Biochemist: The target is ADP-ribose pyrophosphatase from Sulfolobales: MEYPLVAVGGVIFNKQRKVLLVKRKNPPNKGSWAIPGGKVKYGETLEEAVKREIKEETNLDVRVKELLAIVEIIKEGFHYVILDFVCENIEGKLMASSDAEDARFFSLDELTNISVSPTTIEMLKRYFDGEKTPIIITERSTQISK

The starting design is an 82-residue minibinder: GLTDAEQDELLRQALKRKARQIREGAGGDQELKDVAQAAEDDPDDFLFLMIVHGPDPTPAPRLVLRALRQVAREVAAEIRAQ

A model of the two together, with the target as the first chain:
């Protein structure tokens, strides 16, 4: 019960170096855009989890490449470790499905005009600035909101 | 004692019950009903999205999150007392 949970995300770039994001169909965060991904299921490897989430949400088959970022979220009484991998699309026609209403490629500049988490924006900016991977981002609250 | 899996299931059921209570008590507030329904359907996913990916929670998701956090604290305390 009180132990870290693991999630993954797949960062896919097109030839114009735009990133693939998926739009939430349902509450919470309906209408917000995010890196495709989700929680690792018991018995999955990280590679299996990211491939499954990308396939479910975008219909793409990918090759998992390097680890781009590790995001630690320790707040609200919860602890998540999120591993974001660069992924390369090898097959499939992009089609938003499952909990995704839409899937599109965005440039970094376009992210300021849509609803995306600040952490995702920070990660992508640092990556495009050439920071050595994996990029480490830690969001920590020393006190739980009352 | 309870295994980790049994503790997780106990927590999940308690969260579902709270989300259902909120949904049933929402009256004509359709947004609150929809948010509470999402939490009732999959509370683990709701908490994950709110904590990890929620850029700007509006009042209804925040209300549901606060209630589920309180239930989580209560369940954790009950398990430790055993």
């Amino acid at each position: 019960m009180e132990y870290p949970l693991v999630a993954v995300g797949g960062v896919i770039f097109n030839k114009q170096r735009k990133v693939l994001l998926v739009k939430r169909k349902n509450p919470p965060n309906k209408g917000s855009w995010a890196i495709p991904g989700g929680k690792v299921k018991y018995g999955e490897t990280l590679e299996e989890a990211v491939k499954r989430e990308i396939k479910e949400e975008t219909n793409l088959d990918v090759r998992v490449k390097e680890l781009l970022a590790i995001v630690e979220i320790i707040k609200e009484g919860f602890h998540y470790v999120i591993l974001d991998f660069v992924c390369e699309n090898i097959e499939g026609k992009l089609m938003a499905s499952s909990d995704a209403e839409d899937a599109r490629f965005f440039s970094l500049d376009e992210l300021t005009n849509i609803s995306v988490s600040p952490t995702t924006i920070e990660m992508l900016k640092r990556y495009f600035d050439g920071e050595k991977t994996p990029i480490i981002i830690t969001e920590r609250s020393t006190q739980i909101s009352k | 004692g309870l295994t980790d899996a049994e503790q997780d299931e106990l927590l999940r059921q308690a969260l579902k019950r709270k989300a259902r209570q909120i949904r049933e008590g929402a009256g004509g507030d359709q947004e609150l009903k929809d948010v509470a329904q999402a939490a009732e359907d999959d509370p683990d996913d709701f908490l994950f999205l709110m904590i990890v990916h929620g850029p700007d929670p509006t009042p209804a998701p925040r209300l549901v999150l606060r209630a589920l956090r309180q239930v989580a604290r209560e369940v954790a305390a009950e398990i430790r007392a055993q």

How does it sit?

Structural biologist: Every structure and binding outcome here is computed, and none is measured. Binder helix 3 supplies most of the interface: F48, I51 and V52 gather around target Y80, while F46, L49 and M50 meet target P28. Helix 1 lies by the target's N-terminus, helix 2 touches target P27, and helix 4 forms salt bridges to target E2 and E76.

Biochemist: What do the binder substitutions D4Q and P61E do?

Structural biologist: Neither original residue has a lasting target contact. Predicted affinity rises, making this the parent, the design that later steps build on. Q4 rests on target Y3, while E61 meets target P28 and hydrogen-bonds to target N29's backbone. Either could contribute.

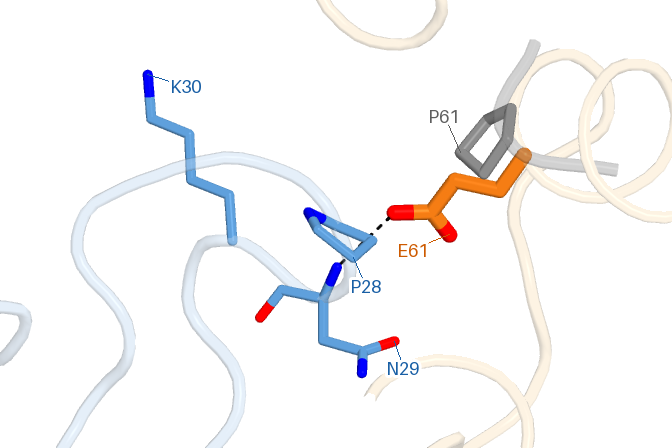
P61E is shown near target P28, N29 and K30, with the old side chain gray, the new orange and target residues blue. Here and below, any dashes link polar atoms that lie close in one sampled model; the discussion ignores those that don't recur across predictions.

Biochemist: What about Q4P with D8E?

Structural biologist: Q4 touches target Y3, and D8 hydrogen-bonds to it. Predicted affinity holds steady, so the parent stays. E8 keeps the bond while P4 loses the contact, suggesting that Q4's packing matters little.

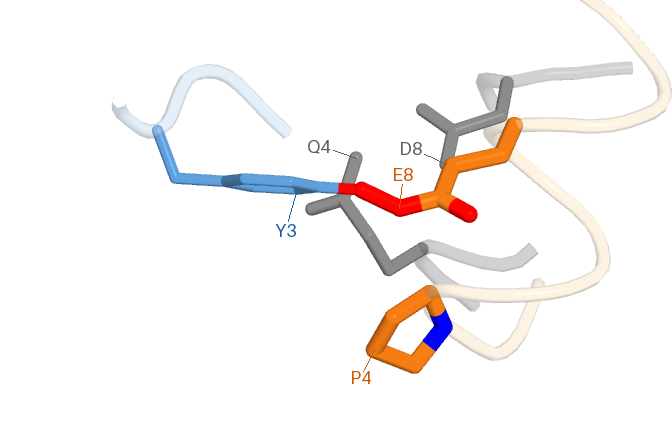
Q4P and D8E are shown with target Y3.

Biochemist: And L49Y, in helix 3?

Structural biologist: L49 lies against target P28, its backbone bonded to target N29. The substitution is computed to be neutral and is dropped. Tyrosine keeps that bond and leans on target R24 instead, perhaps an even trade.

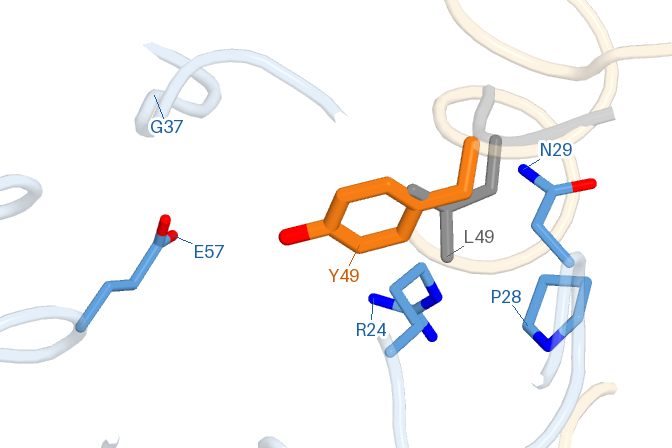
L49Y appears among target R24, P28 and N29.

Biochemist: How does D8E fare alone?

Structural biologist: D8 hydrogen-bonds to target Y3. Predicted affinity is essentially unchanged, and D8 stays. Glutamate makes the same bond, so either length of acidic side chain seems to fit.

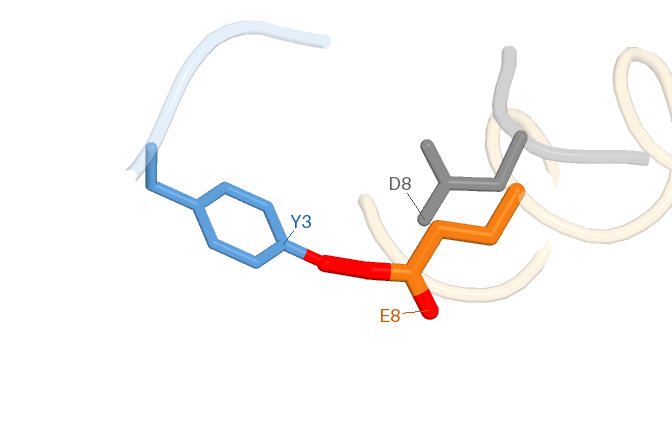
D8E is drawn beside target Y3.

Biochemist: What happens with F48V?

Structural biologist: F48 nestles against target A7, K39 and Y80. Predicted affinity falls, so phenylalanine remains. Of those partners valine keeps only Y80, probably being too short to span the surface the ring covers.

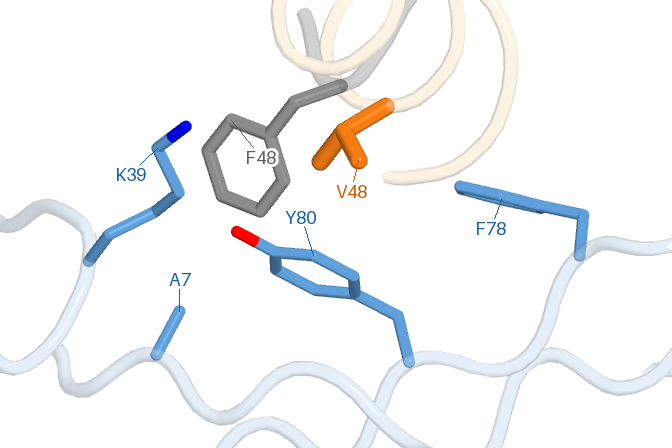
F48V is shown with target A7, K39, F78 and Y80.

Biochemist: And H53Q?

Structural biologist: H53 grazes target N29, A34 and S117. This step is computed to be favorable and is kept. Glutamine adds only faint contacts with target I35 and G37, while binder F48 gains target G38. A flexible side chain may let the helix settle better, but the contacts give no firm explanation.

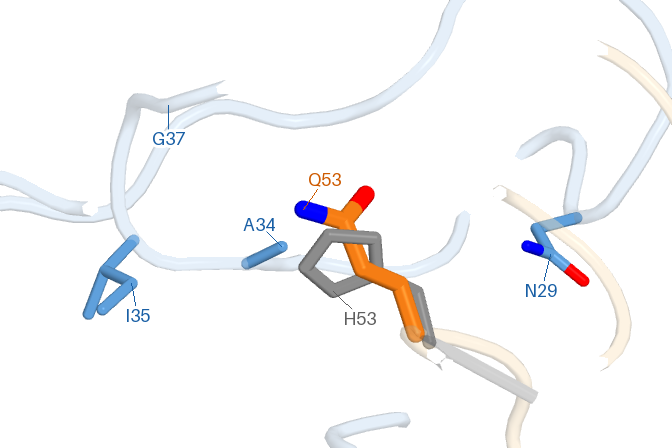
H53Q appears near target N29, A34, I35 and G37.

Biochemist: What comes of D45Y with E61L?

Structural biologist: D45 brushes target K39, and E61 holds target P28 and N29. The pair is computed to be unfavorable and is discarded. Y45 hydrogen-bonds to target R24 and D99, but leucine's side chain cannot bond to target N29, and binder F48 and P55 lose some contacts. Those losses may outweigh the gains, though neither substitution can be blamed alone.

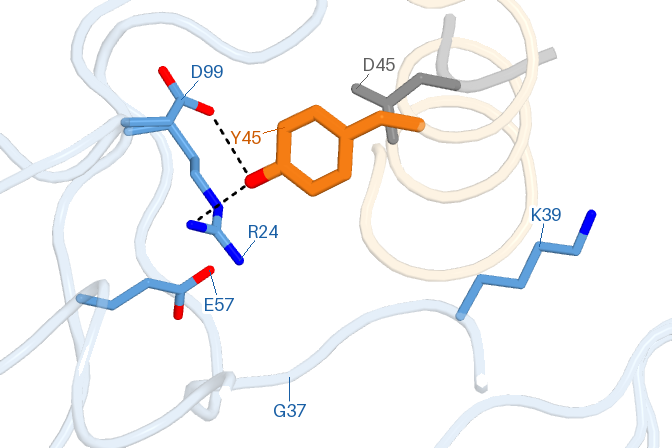
D45Y is drawn with target R24, K39 and D99.

Biochemist: And E61D?

Structural biologist: E61 again starts against target P28, bonded to target N29's backbone. Predicted affinity rises, and D61 joins the parent. Aspartate keeps both interactions, while binder L49 gains target R24 and binder I51 gains target K75. The shorter side chain may draw the surfaces closer.

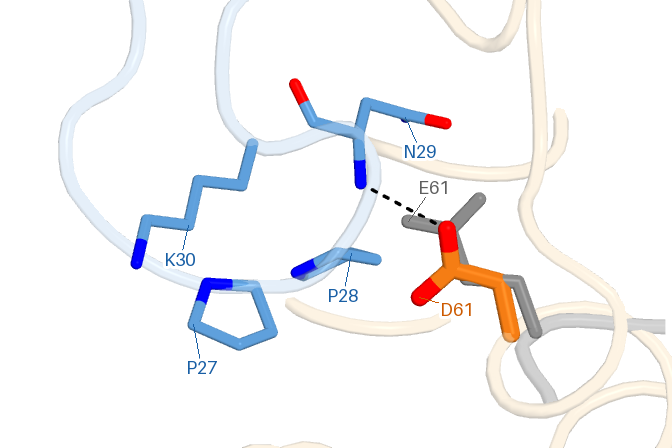
E61D is shown beside target P27, P28, N29 and K30.

Biochemist: What does V52L do?

Structural biologist: V52 sits on a hydrophobic patch of target strand residues I73, Y80 and I82. Here predicted affinity falls, so valine stays. Leucine loses target Y80, and binder D8 loses its bond to target Y3. The patch seems to prefer valine's compact shape.

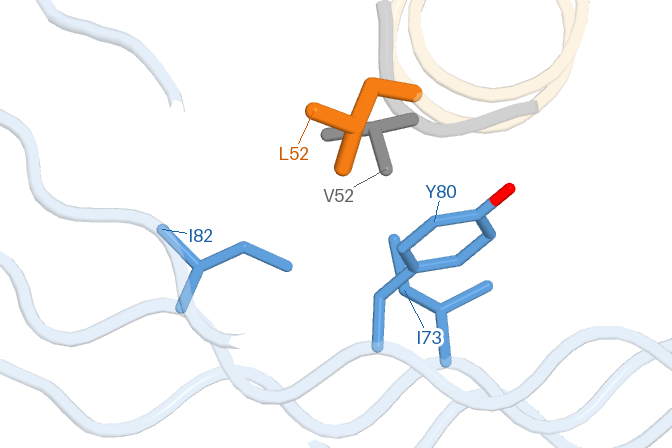
V52L appears against target I73, Y80 and I82.

Biochemist: How about D34A with F46Y?

Structural biologist: D34, in helix 2, skims target P27, and F46 rests on target P28. Predicted affinity falls sharply, and neither is kept. Both contacts persist, but others disappear, including binder L49 with target R24 and binder D56 with target S115. The added hydroxyl might shift the binder, but local contacts do not explain so large a drop, and the substitutions are not separated.

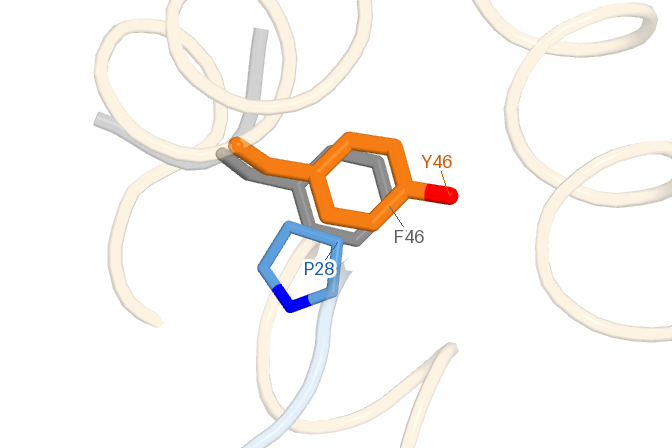
F46Y is drawn with target P28.

Biochemist: And A72K, in helix 4?

Structural biologist: A72 has no consistent partner on the target. The substitution is computed to be favorable and is carried forward. Lysine lies along target F78 and hydrogen-bonds to target G77's backbone. Its reach probably helps, offering hydrocarbon to the ring and an amine to the carbonyl.

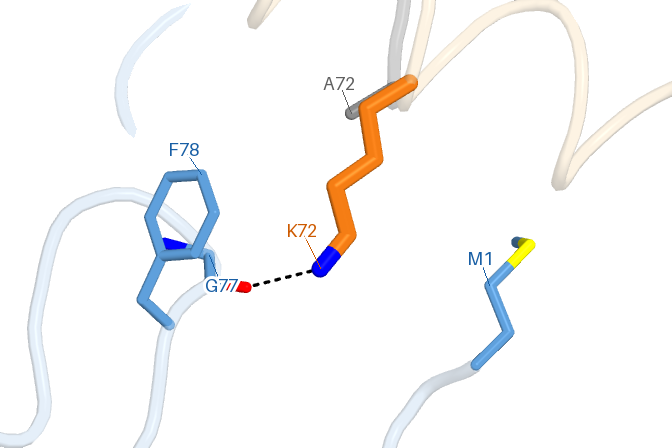
A72K is shown near target M1, G77 and F78.

Biochemist: What of D44Y with F48Q?

Structural biologist: D44 lightly touches target K39, while F48 covers target A7, K39 and Y80. Predicted affinity falls, and the parent stands. Y44 only grazes target F78. Q48 bonds to target K39 and meets target F78 and Y80, but loses target A7. Together with F48V, this suggests the ring matters, although D44Y may share the blame.

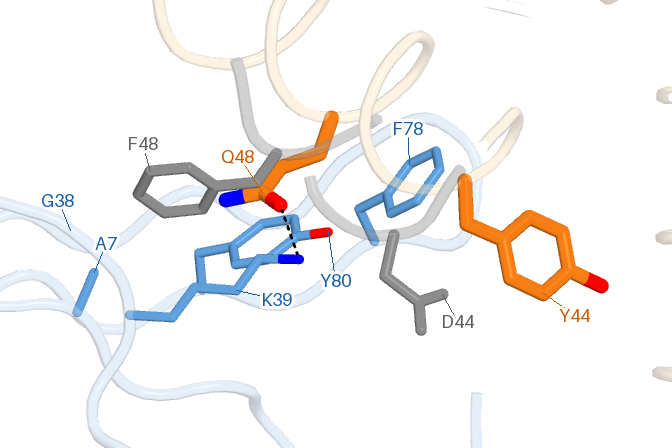
D44Y and F48Q appear with target A7, K39, F78 and Y80.

Biochemist: What does R69A change?

Structural biologist: R69 forms a salt bridge with target E76, touches target F78 and bonds to target S145's backbone. Predicted affinity hardly moves, so the parent keeps arginine. Alanine retains only glancing contacts. Perhaps those polar interactions barely repay the cost of shedding water.

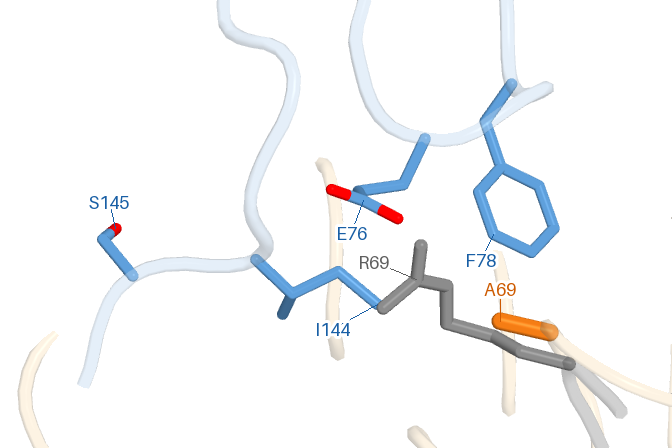
R69A is drawn near target E76, F78 and S145.

Biochemist: And D34M?

Structural biologist: D34 just reaches target P27. This step is computed to be neutral and is set aside. Methionine sits more fully on that proline, but extra packing at this edge apparently adds little.

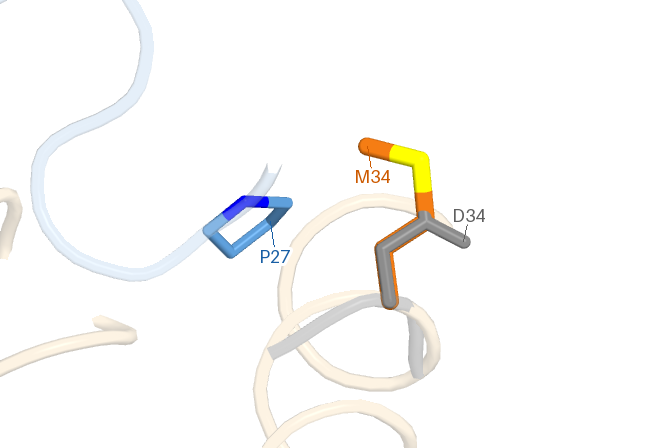
D34M is shown beside target P27.

Biochemist: What about R69A with A76H?

Structural biologist: R69 engages target E76, F78 and S145, and A76 brushes target M1 and E2. Predicted affinity stays level, leaving the parent in place. A69 meets target F78 and H76 meets target E2, but several binder contacts with target M1 vanish, possibly cancelling any gain.

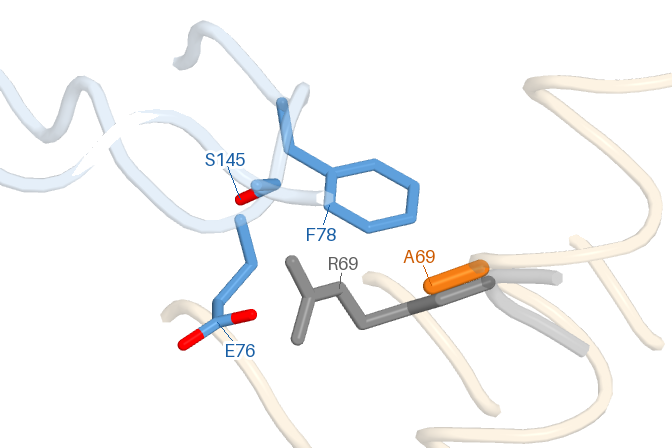
R69A appears with target E76, F78 and S145.

Biochemist: And R69A with L15W?

Structural biologist: R69 has those same partners, while L15, in helix 1, makes no stable target contact. Predicted affinity rises, and both are kept. W15 and A69 press against target F78, and binder Q53 bonds to target I35's backbone. Since R69A alone is neutral, tryptophan's large ring probably supplies the gain, though it may depend on the room alanine leaves.

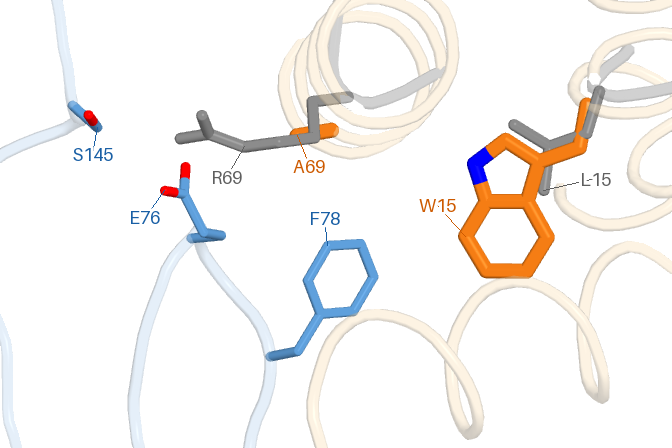
L15W and R69A are drawn with target E76, F78 and S145.

Biochemist: Which design is best overall?

Structural biologist: That last one, whose predicted affinity is far above the start's. It carries D4Q, L15W, H53Q, P61D, R69A and A72K: GLTQAEQDELLRQAWKRKARQIREGAGGDQELKDVAQAAEDDPDDFLFLMIVQGPDPTPADRLVLRALAQVKREVAAEIRAQ

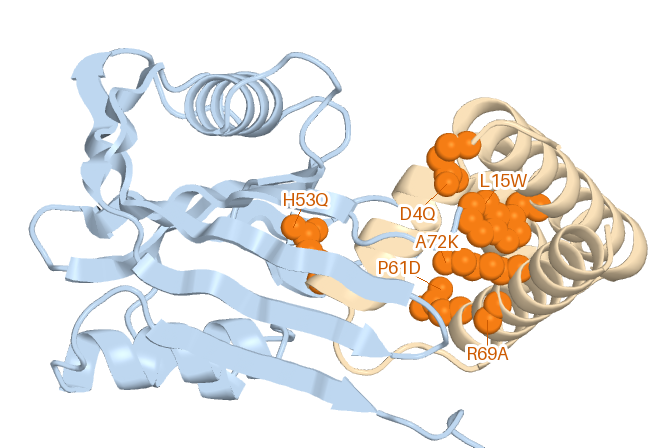
The final complex shows the target pale blue, the binder pale orange and side chains differing from the start as orange spheres.

Biochemist: So what does this target want from a binder?

Structural biologist: The predictions favor a closely fitted hydrophobic center on the target's strands, with an aromatic ring at binder position 48 and compact valine at 52. Around target F78 they favor side chains with reach: tryptophan at binder 15, alongside alanine at 69, and lysine at 72. They also favor polar groups that meet the target's backbone, as binder Q53, D61 and K72 do.

They disfavor shrinking binder F48 to valine or enlarging V52 to leucine, as well as the pairs D45Y with E61L, D44Y with F48Q and especially D34A with F46Y. The salt bridge from binder 69 appears dispensable, and extra bulk at binder 34, 49 or 76 brings no predicted benefit in these variants.